# Designing a minibinder for a Juglandaceae endonuclease/exonuclease/phosphatase domain-containing protein

Target, an endonuclease/exonuclease/phosphatase domain-containing protein from Juglandaceae: MKPKILSWNVRGLNEINKRLCIKNLLREWRADVVCLQETKLKLVTRKLVRSVWHCPYVDWIYLASNGASGGILVMWDKRVMEKMEEFVGEFSVVVSFKMAEDNFMWAFAGIYGPNADNIRKLLWEEIAGIWSWWDLPWCIGGDFNITRFPSERSRNSQLSPAMTEFSDCIFDLNLVDLPLVGGPFTWSNNQTYSRLDRFLISPDWECHYPEVSQKRLPHLCSDHFPILLDGGGIQGGRHSFKFENMWLKSEAFVNKVRHWWSSYQFHGTPPLLFSQVN

Starting binder: MRRSLREFFEALRRAAPGLKYKMIRASPGGESYYIAFERGDFEVDAWIRTDLSEKEIREEIESA

All structures and binding effects described here are computed predictions, not experimental measurements.

## The binder's first helix and first strand

Should F9→E go into the affinity-maturation round?

Prediction: No; it seems to undermine binding severely. In the starting design, which is the baseline, F9 projects from the binder's first helix against the target's F87, G129 and W133. With glutamate, no reliable bound arrangement emerges, probably because this greasy patch cannot compensate for burying a charge.

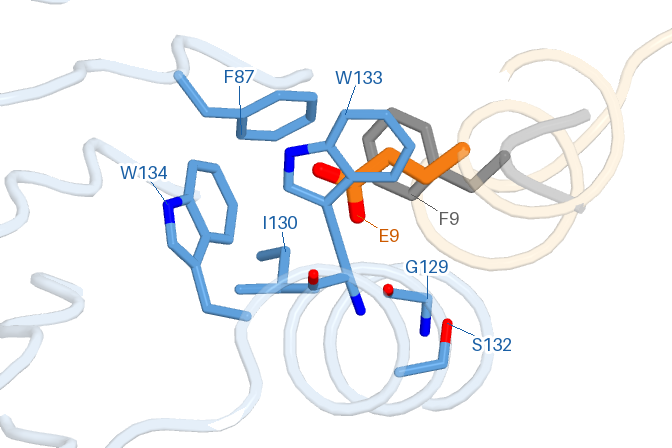
F9→E overlaid on the earlier design's pose near target F87, G129 and W133, with the old side chain gray, the new one orange and target residues blue. In every panel, a dashed line is a polar contact in that particular model; the discussion ignores those that don't recur across predictions.

Is binding to the target enhanced by the A26→S variant?

Prediction: No, it is diminished, and the baseline stands. Either residue, on the binder's first strand, makes a backbone hydrogen bond with target V88 and rests against G89. The contacts do not explain the loss, though a hydroxyl may be poorly satisfied there.

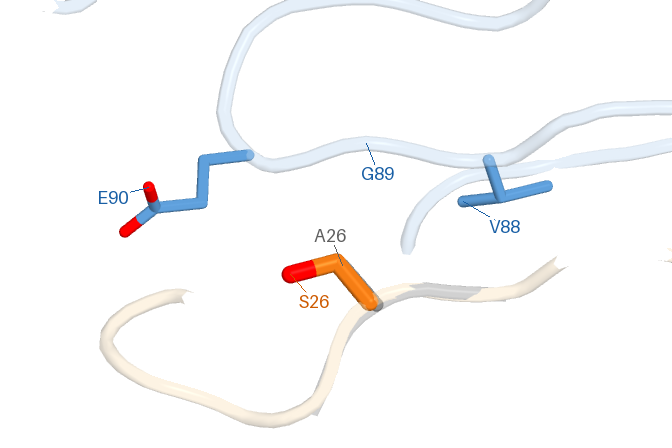
A26→S beside target V88, G89 and E90.

If the binder carried R25→M, would its binding to the target get stronger?

Prediction: No, binding would stay about the same, so R25 remains. This strand arginine hydrogen-bonds to the target's Y62 backbone, forms a salt bridge with E86 and lies against V88. Methionine keeps only the V88 contact, suggesting that a long side chain covering the valine can do without the polar links.

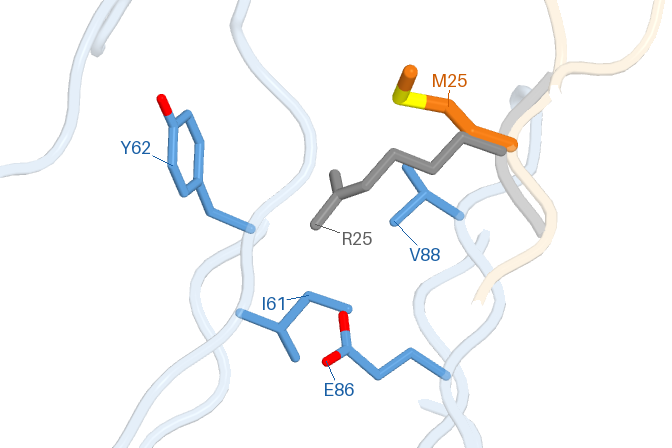
R25→M with target Y62, E86 and V88.

For binding to the target, is the M23→E/R25→S/G29→N variant an upgrade or a downgrade?

Prediction: A steep downgrade, and it is dropped. On the binder's strand, E23 brings a negative charge close to target E86, while S25 loses arginine's polar links and hardly reaches V88. Loop position 29 only grazes target E90 either way. Repulsion and lost packing are both plausible causes, but neither is isolated.

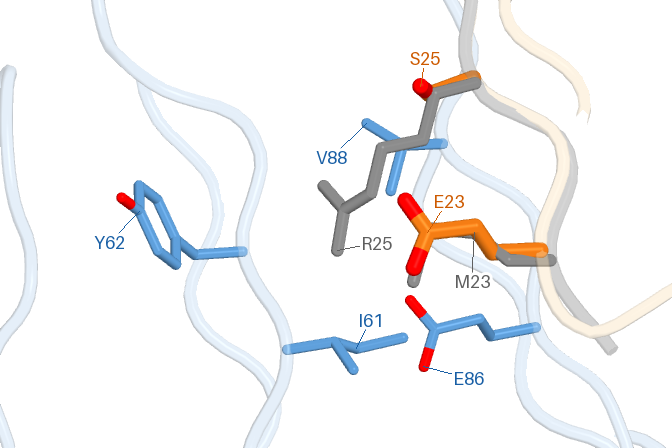
R25→S and M23→E with target Y62, E86 and V88.

How would K22→R/R25→Q/Y33→R change the binder's engagement with the target?

Prediction: It greatly weakens engagement, so the baseline holds. Originally, binder K22 pairs its backbone with target E86, R25 reaches Y62, E86 and V88, and Y33, on the second strand, leans on F87. The variant has no dependable docked structure. Placing a charge by F87 could be costly, though any of the edits may contribute.

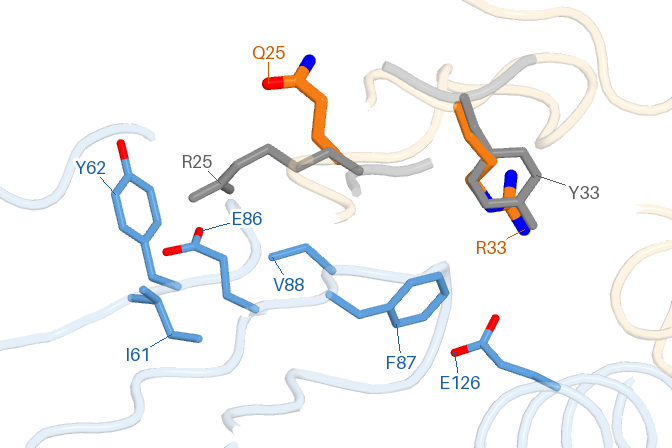
R25→Q and Y33→R overlaid on the earlier design's pose near target Y62, E86, F87 and V88.

## Around target W133 and E86

Should R13→D go into the affinity-maturation round?

Prediction: No; it seems to undermine binding. From the binder's helix, R13 hydrogen-bonds to the backbone of target S132 and W133 and lies against the tryptophan. Aspartate makes no lasting contact, presumably because it is too short and cannot donate hydrogen bonds to backbone carbonyls.

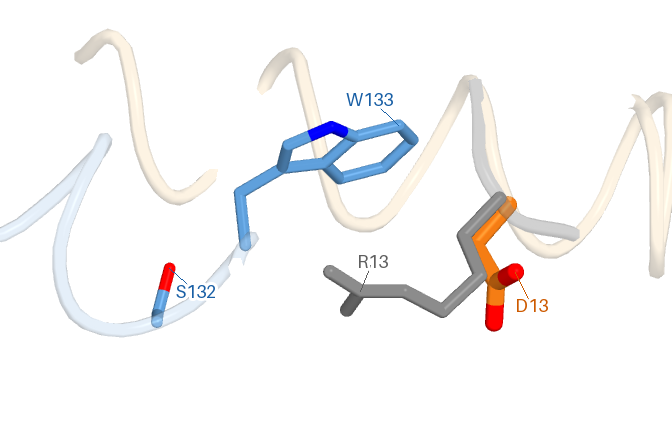
R13→D with target S132 and W133.

Is binding to the target enhanced by the M23→K variant?

Prediction: Yes, it is enhanced, and this becomes the baseline. Both side chains extend from the binder's strand to lie against target E86. No salt bridge appears, so the contacts leave the gain unexplained, although a positive charge near the glutamate may help.

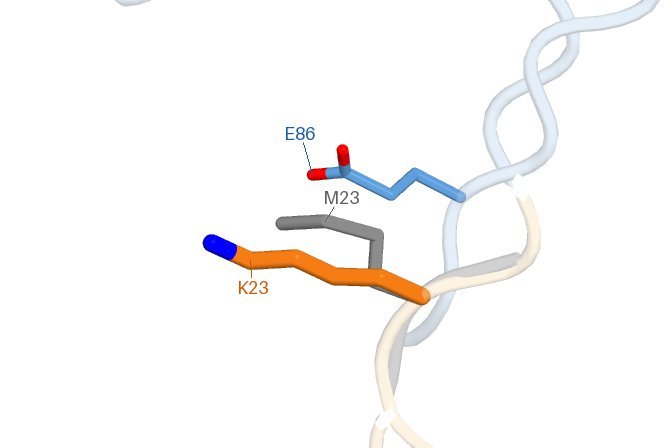
M23→K beside target E86.

If the binder carried F9→L/K23→S/A36→I, would its binding to the target get stronger?

Prediction: Yes, it would get stronger, and all three edits enter the baseline. Binder L9 keeps the contact with target W133 but gives up those with F87 and G129. S23 still touches target E86 and adds a hydrogen bond to it. Position 36, on the second strand, makes no sustained target contact before or after, so any effect is probably indirect. No single edit can be credited.

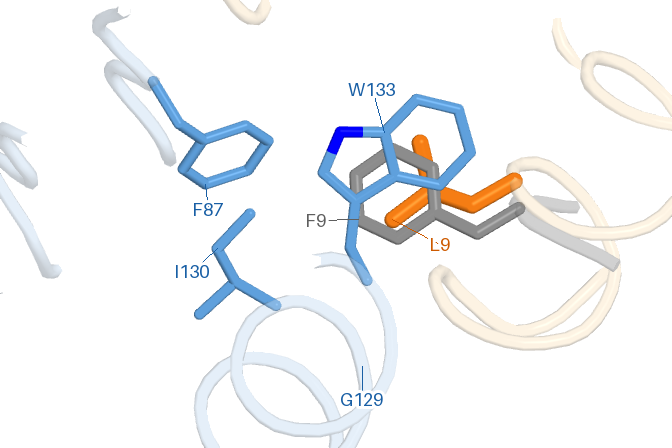
F9→L with target F87, G129 and W133.

## Facing the target's helix

For binding to the target, is the L5→M variant an upgrade or a downgrade?

Prediction: A major downgrade, so L5 stays. This leucine in the binder's helix fits against target F87, E126 and G129. Methionine keeps F87 and E126 but loses G129, which binder R6 now touches. Branched leucine may fill the space over the glycine better than a flexible, unbranched chain.

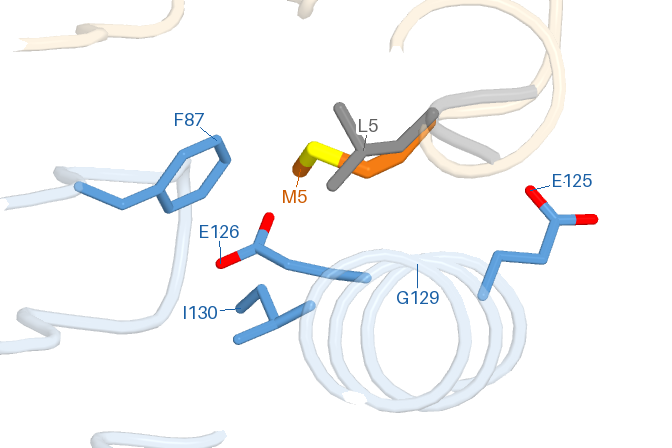
L5→M with target F87, E126 and G129.

How would R6→K change the binder's engagement with the target?

Prediction: It leaves engagement essentially unchanged, and R6 is retained. Both residues only skim target G129 and S132 from the binder's helix, so exchanging one long, positive side chain for another probably disturbs little.

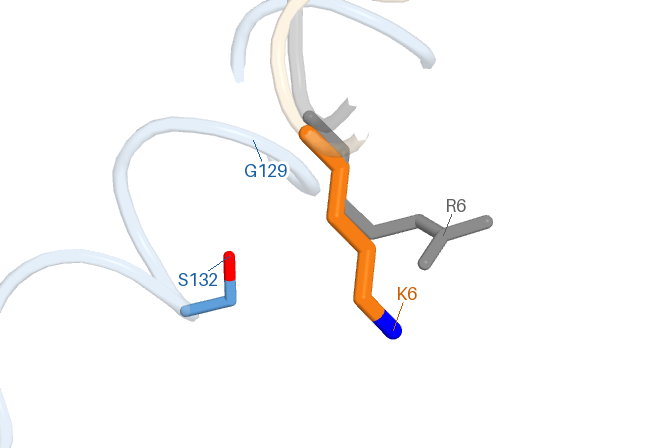
R6→K near target G129 and S132.

Should L9→F/R13→K/R25→Y go into the affinity-maturation round?

Prediction: No; it seems to undermine binding badly. Binder F9 regains target F87 and G129, and K13 preserves the W133 contacts while adding a hydrogen bond to the S132 backbone. Y25 stays on target V88, but loses the Y62 bond and trades the E86 salt bridge for a hydrogen bond. These contacts do not identify the cause, and they show that touching more of the target need not help.

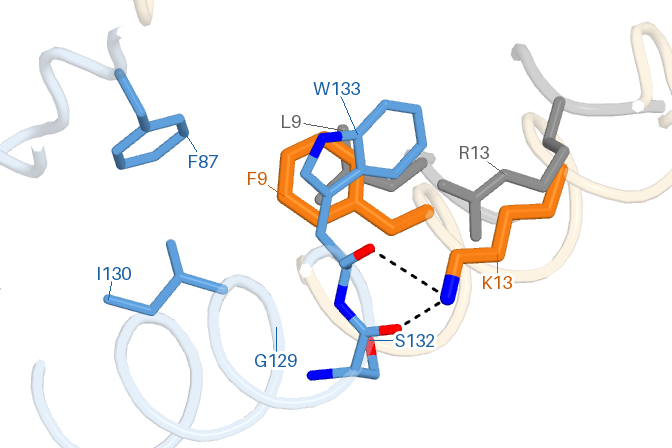
L9→F and R13→K with target F87, G129, S132 and W133.

## Along the target's strand

Is binding to the target enhanced by the K22→Y variant?

Prediction: No, it is diminished, so K22 is kept. This position on the binder's strand meets target E86 through a backbone hydrogen bond, which tyrosine preserves. The contacts offer no explanation for the decline.

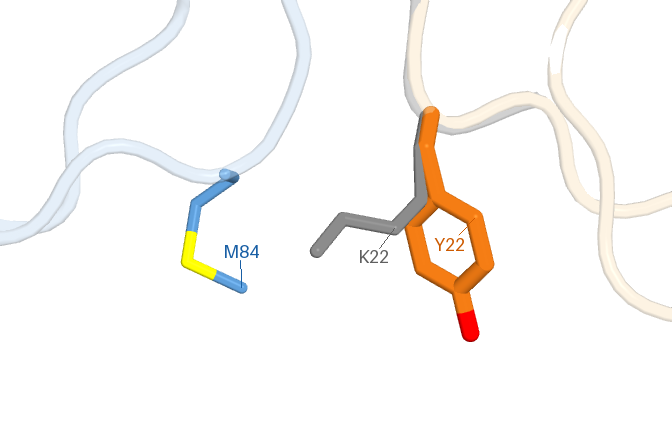
K22→Y near target M84.

If the binder carried Y33→I, would its binding to the target get stronger?

Prediction: No, it would weaken sharply instead, and the baseline stands. Binder Y33 reaches from the second strand to target F87, whereas isoleucine holds no contact. The binder's helix also resettles, with L5 leaving target G129 and R6 and L9 meeting it. The aromatic ring may both cover F87 and support the neighbouring packing.

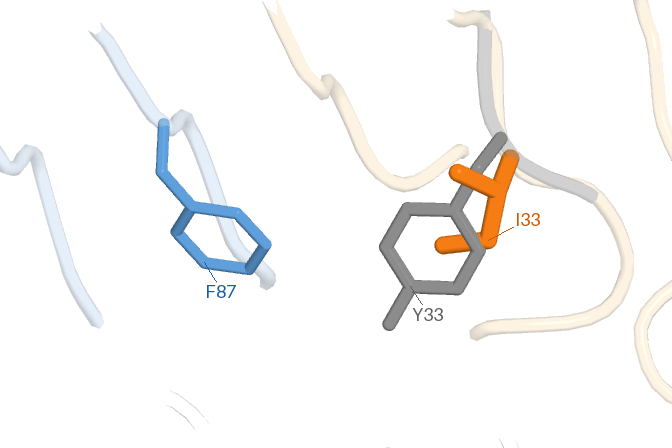
Y33→I beside target F87.

For binding to the target, is the I24→R variant an upgrade or a downgrade?

Prediction: A large downgrade, and I24 remains. This binder strand residue pairs its backbone with target E86 and V88 and sets its side chain against F87 and W133. Arginine keeps these contacts and adds a salt bridge to target E85, while binder L9 picks up G129. The likely cost is forcing a long, charged group into an aromatic site suited to compact isoleucine.

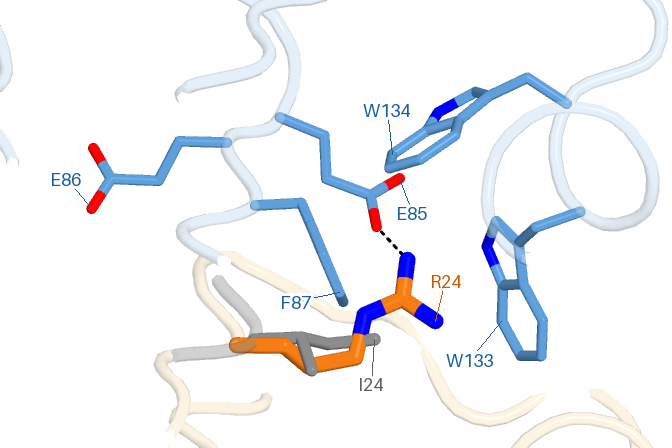
I24→R with target E85, E86, F87 and W133.

How would L12→F/S23→R/R25→H change the binder's engagement with the target?

Prediction: It weakens engagement considerably and is not carried forward. In the binder's helix, F12 presses on target W133, which leucine only brushed, and binder R2 gains contact with L122. R23 forms a salt bridge with target E86 but approaches the like-charged K83. H25 keeps V88, loses the Y62 bond and has a hydrogen bond to E86 in place of the salt bridge. Repulsion or crowding could be responsible, but the edits cannot be separated.

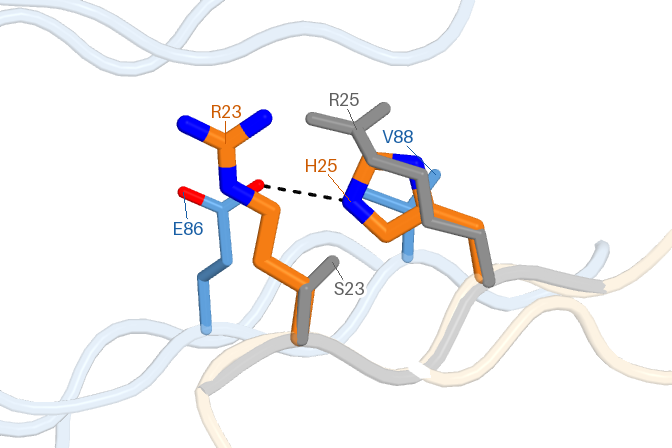
R25→H and S23→R with target E86 and V88, the old binder overlaid on the new pose.

## Target E90 and the aromatic patch

Should G30→A go into the affinity-maturation round?

Prediction: Yes; it seems to boost binding, and it joins the baseline. In the loop between the binder's first two strands, glycine scarcely meets target E90, while alanine sits against it. Binder R2 also gains contact with target L122. The methyl group may fill a small gap and stiffen the loop.

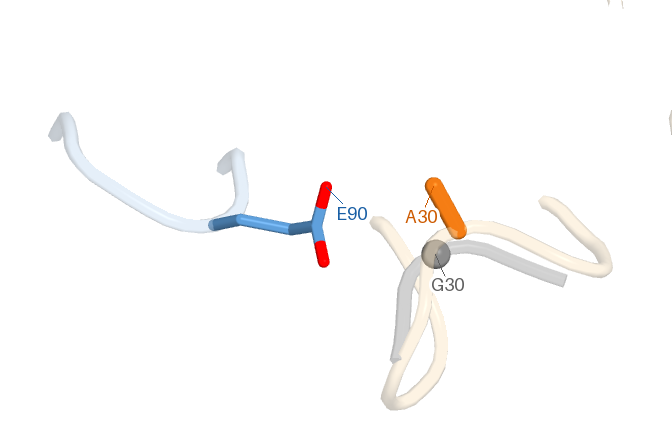
G30→A beside target E90.

Is binding to the target enhanced by the L9→F/R13→L/R25→S variant?

Prediction: No, it is greatly diminished, and the baseline is unchanged. Binder F9 again adds contact with target F87 and G129. L13 stays against W133 but cannot hydrogen-bond to its backbone, and S25 loses the Y62 bond and most of its contact with V88. These losses plausibly outweigh the added packing, though each edit's share is unknown.

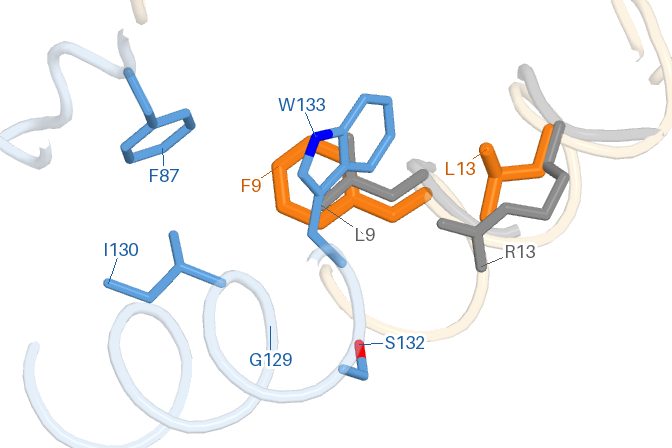
L9→F and R13→L with target F87, G129 and W133.

## What this target wants from a binder

The best design carries F9→L/M23→S/G30→A/A36→I. It is predicted to bind far better than the starting design, with a confidently modelled interface.

Final binder: MRRSLREFLEALRRAAPGLKYKSIRASPGAESYYIIFERGDFEVDAWIRTDLSEKEIREEIESA

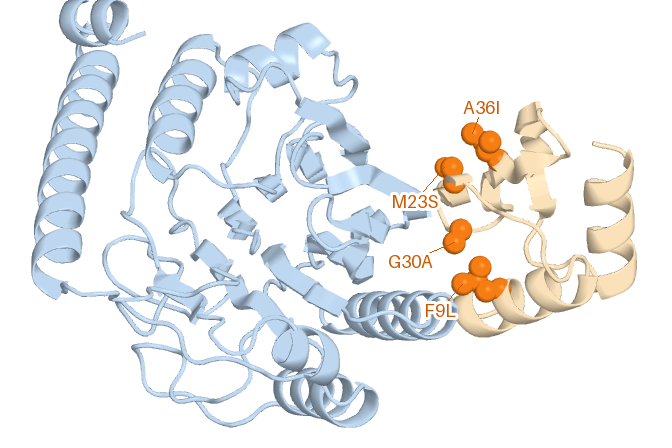
The whole final complex, with the target pale blue, the binder pale orange and side chains that differ from the start as orange spheres.

The predictions favor a binder strand whose backbone, at K22, I24 and A26, pairs with target E86 and V88, beside a hydrophobic cluster over target F87, G129 and W133. In that cluster they favor the binder's branched L5 and I24, aromatic Y33 and a nonpolar residue at 9. Leucine is the choice carried there, although its advantage over phenylalanine is never isolated. Binder Y21 adds further cover for W133.

Around the rim, they favor a long hydrogen-bond donor at binder position 13, reaching the target's W133 backbone, and a long side chain at 25, arginine or methionine, over V88. At 23, facing target E86, lysine outperforms methionine, and serine works as part of a combined edit. Alanine suits both 26 and 30, near target G89 and E90, and binder R2 supplies a salt bridge to E90. Position 6 accepts arginine or lysine.

The predictions argue against charge at binder positions 9 and 24, aspartate at 13, methionine at 5, tyrosine at 22, serine at 26 and isoleucine at 33. Glutamate or arginine at 23 and serine at 25 are suspect, but appear only alongside other edits. An added salt bridge or extra packing is no guarantee of better predicted binding.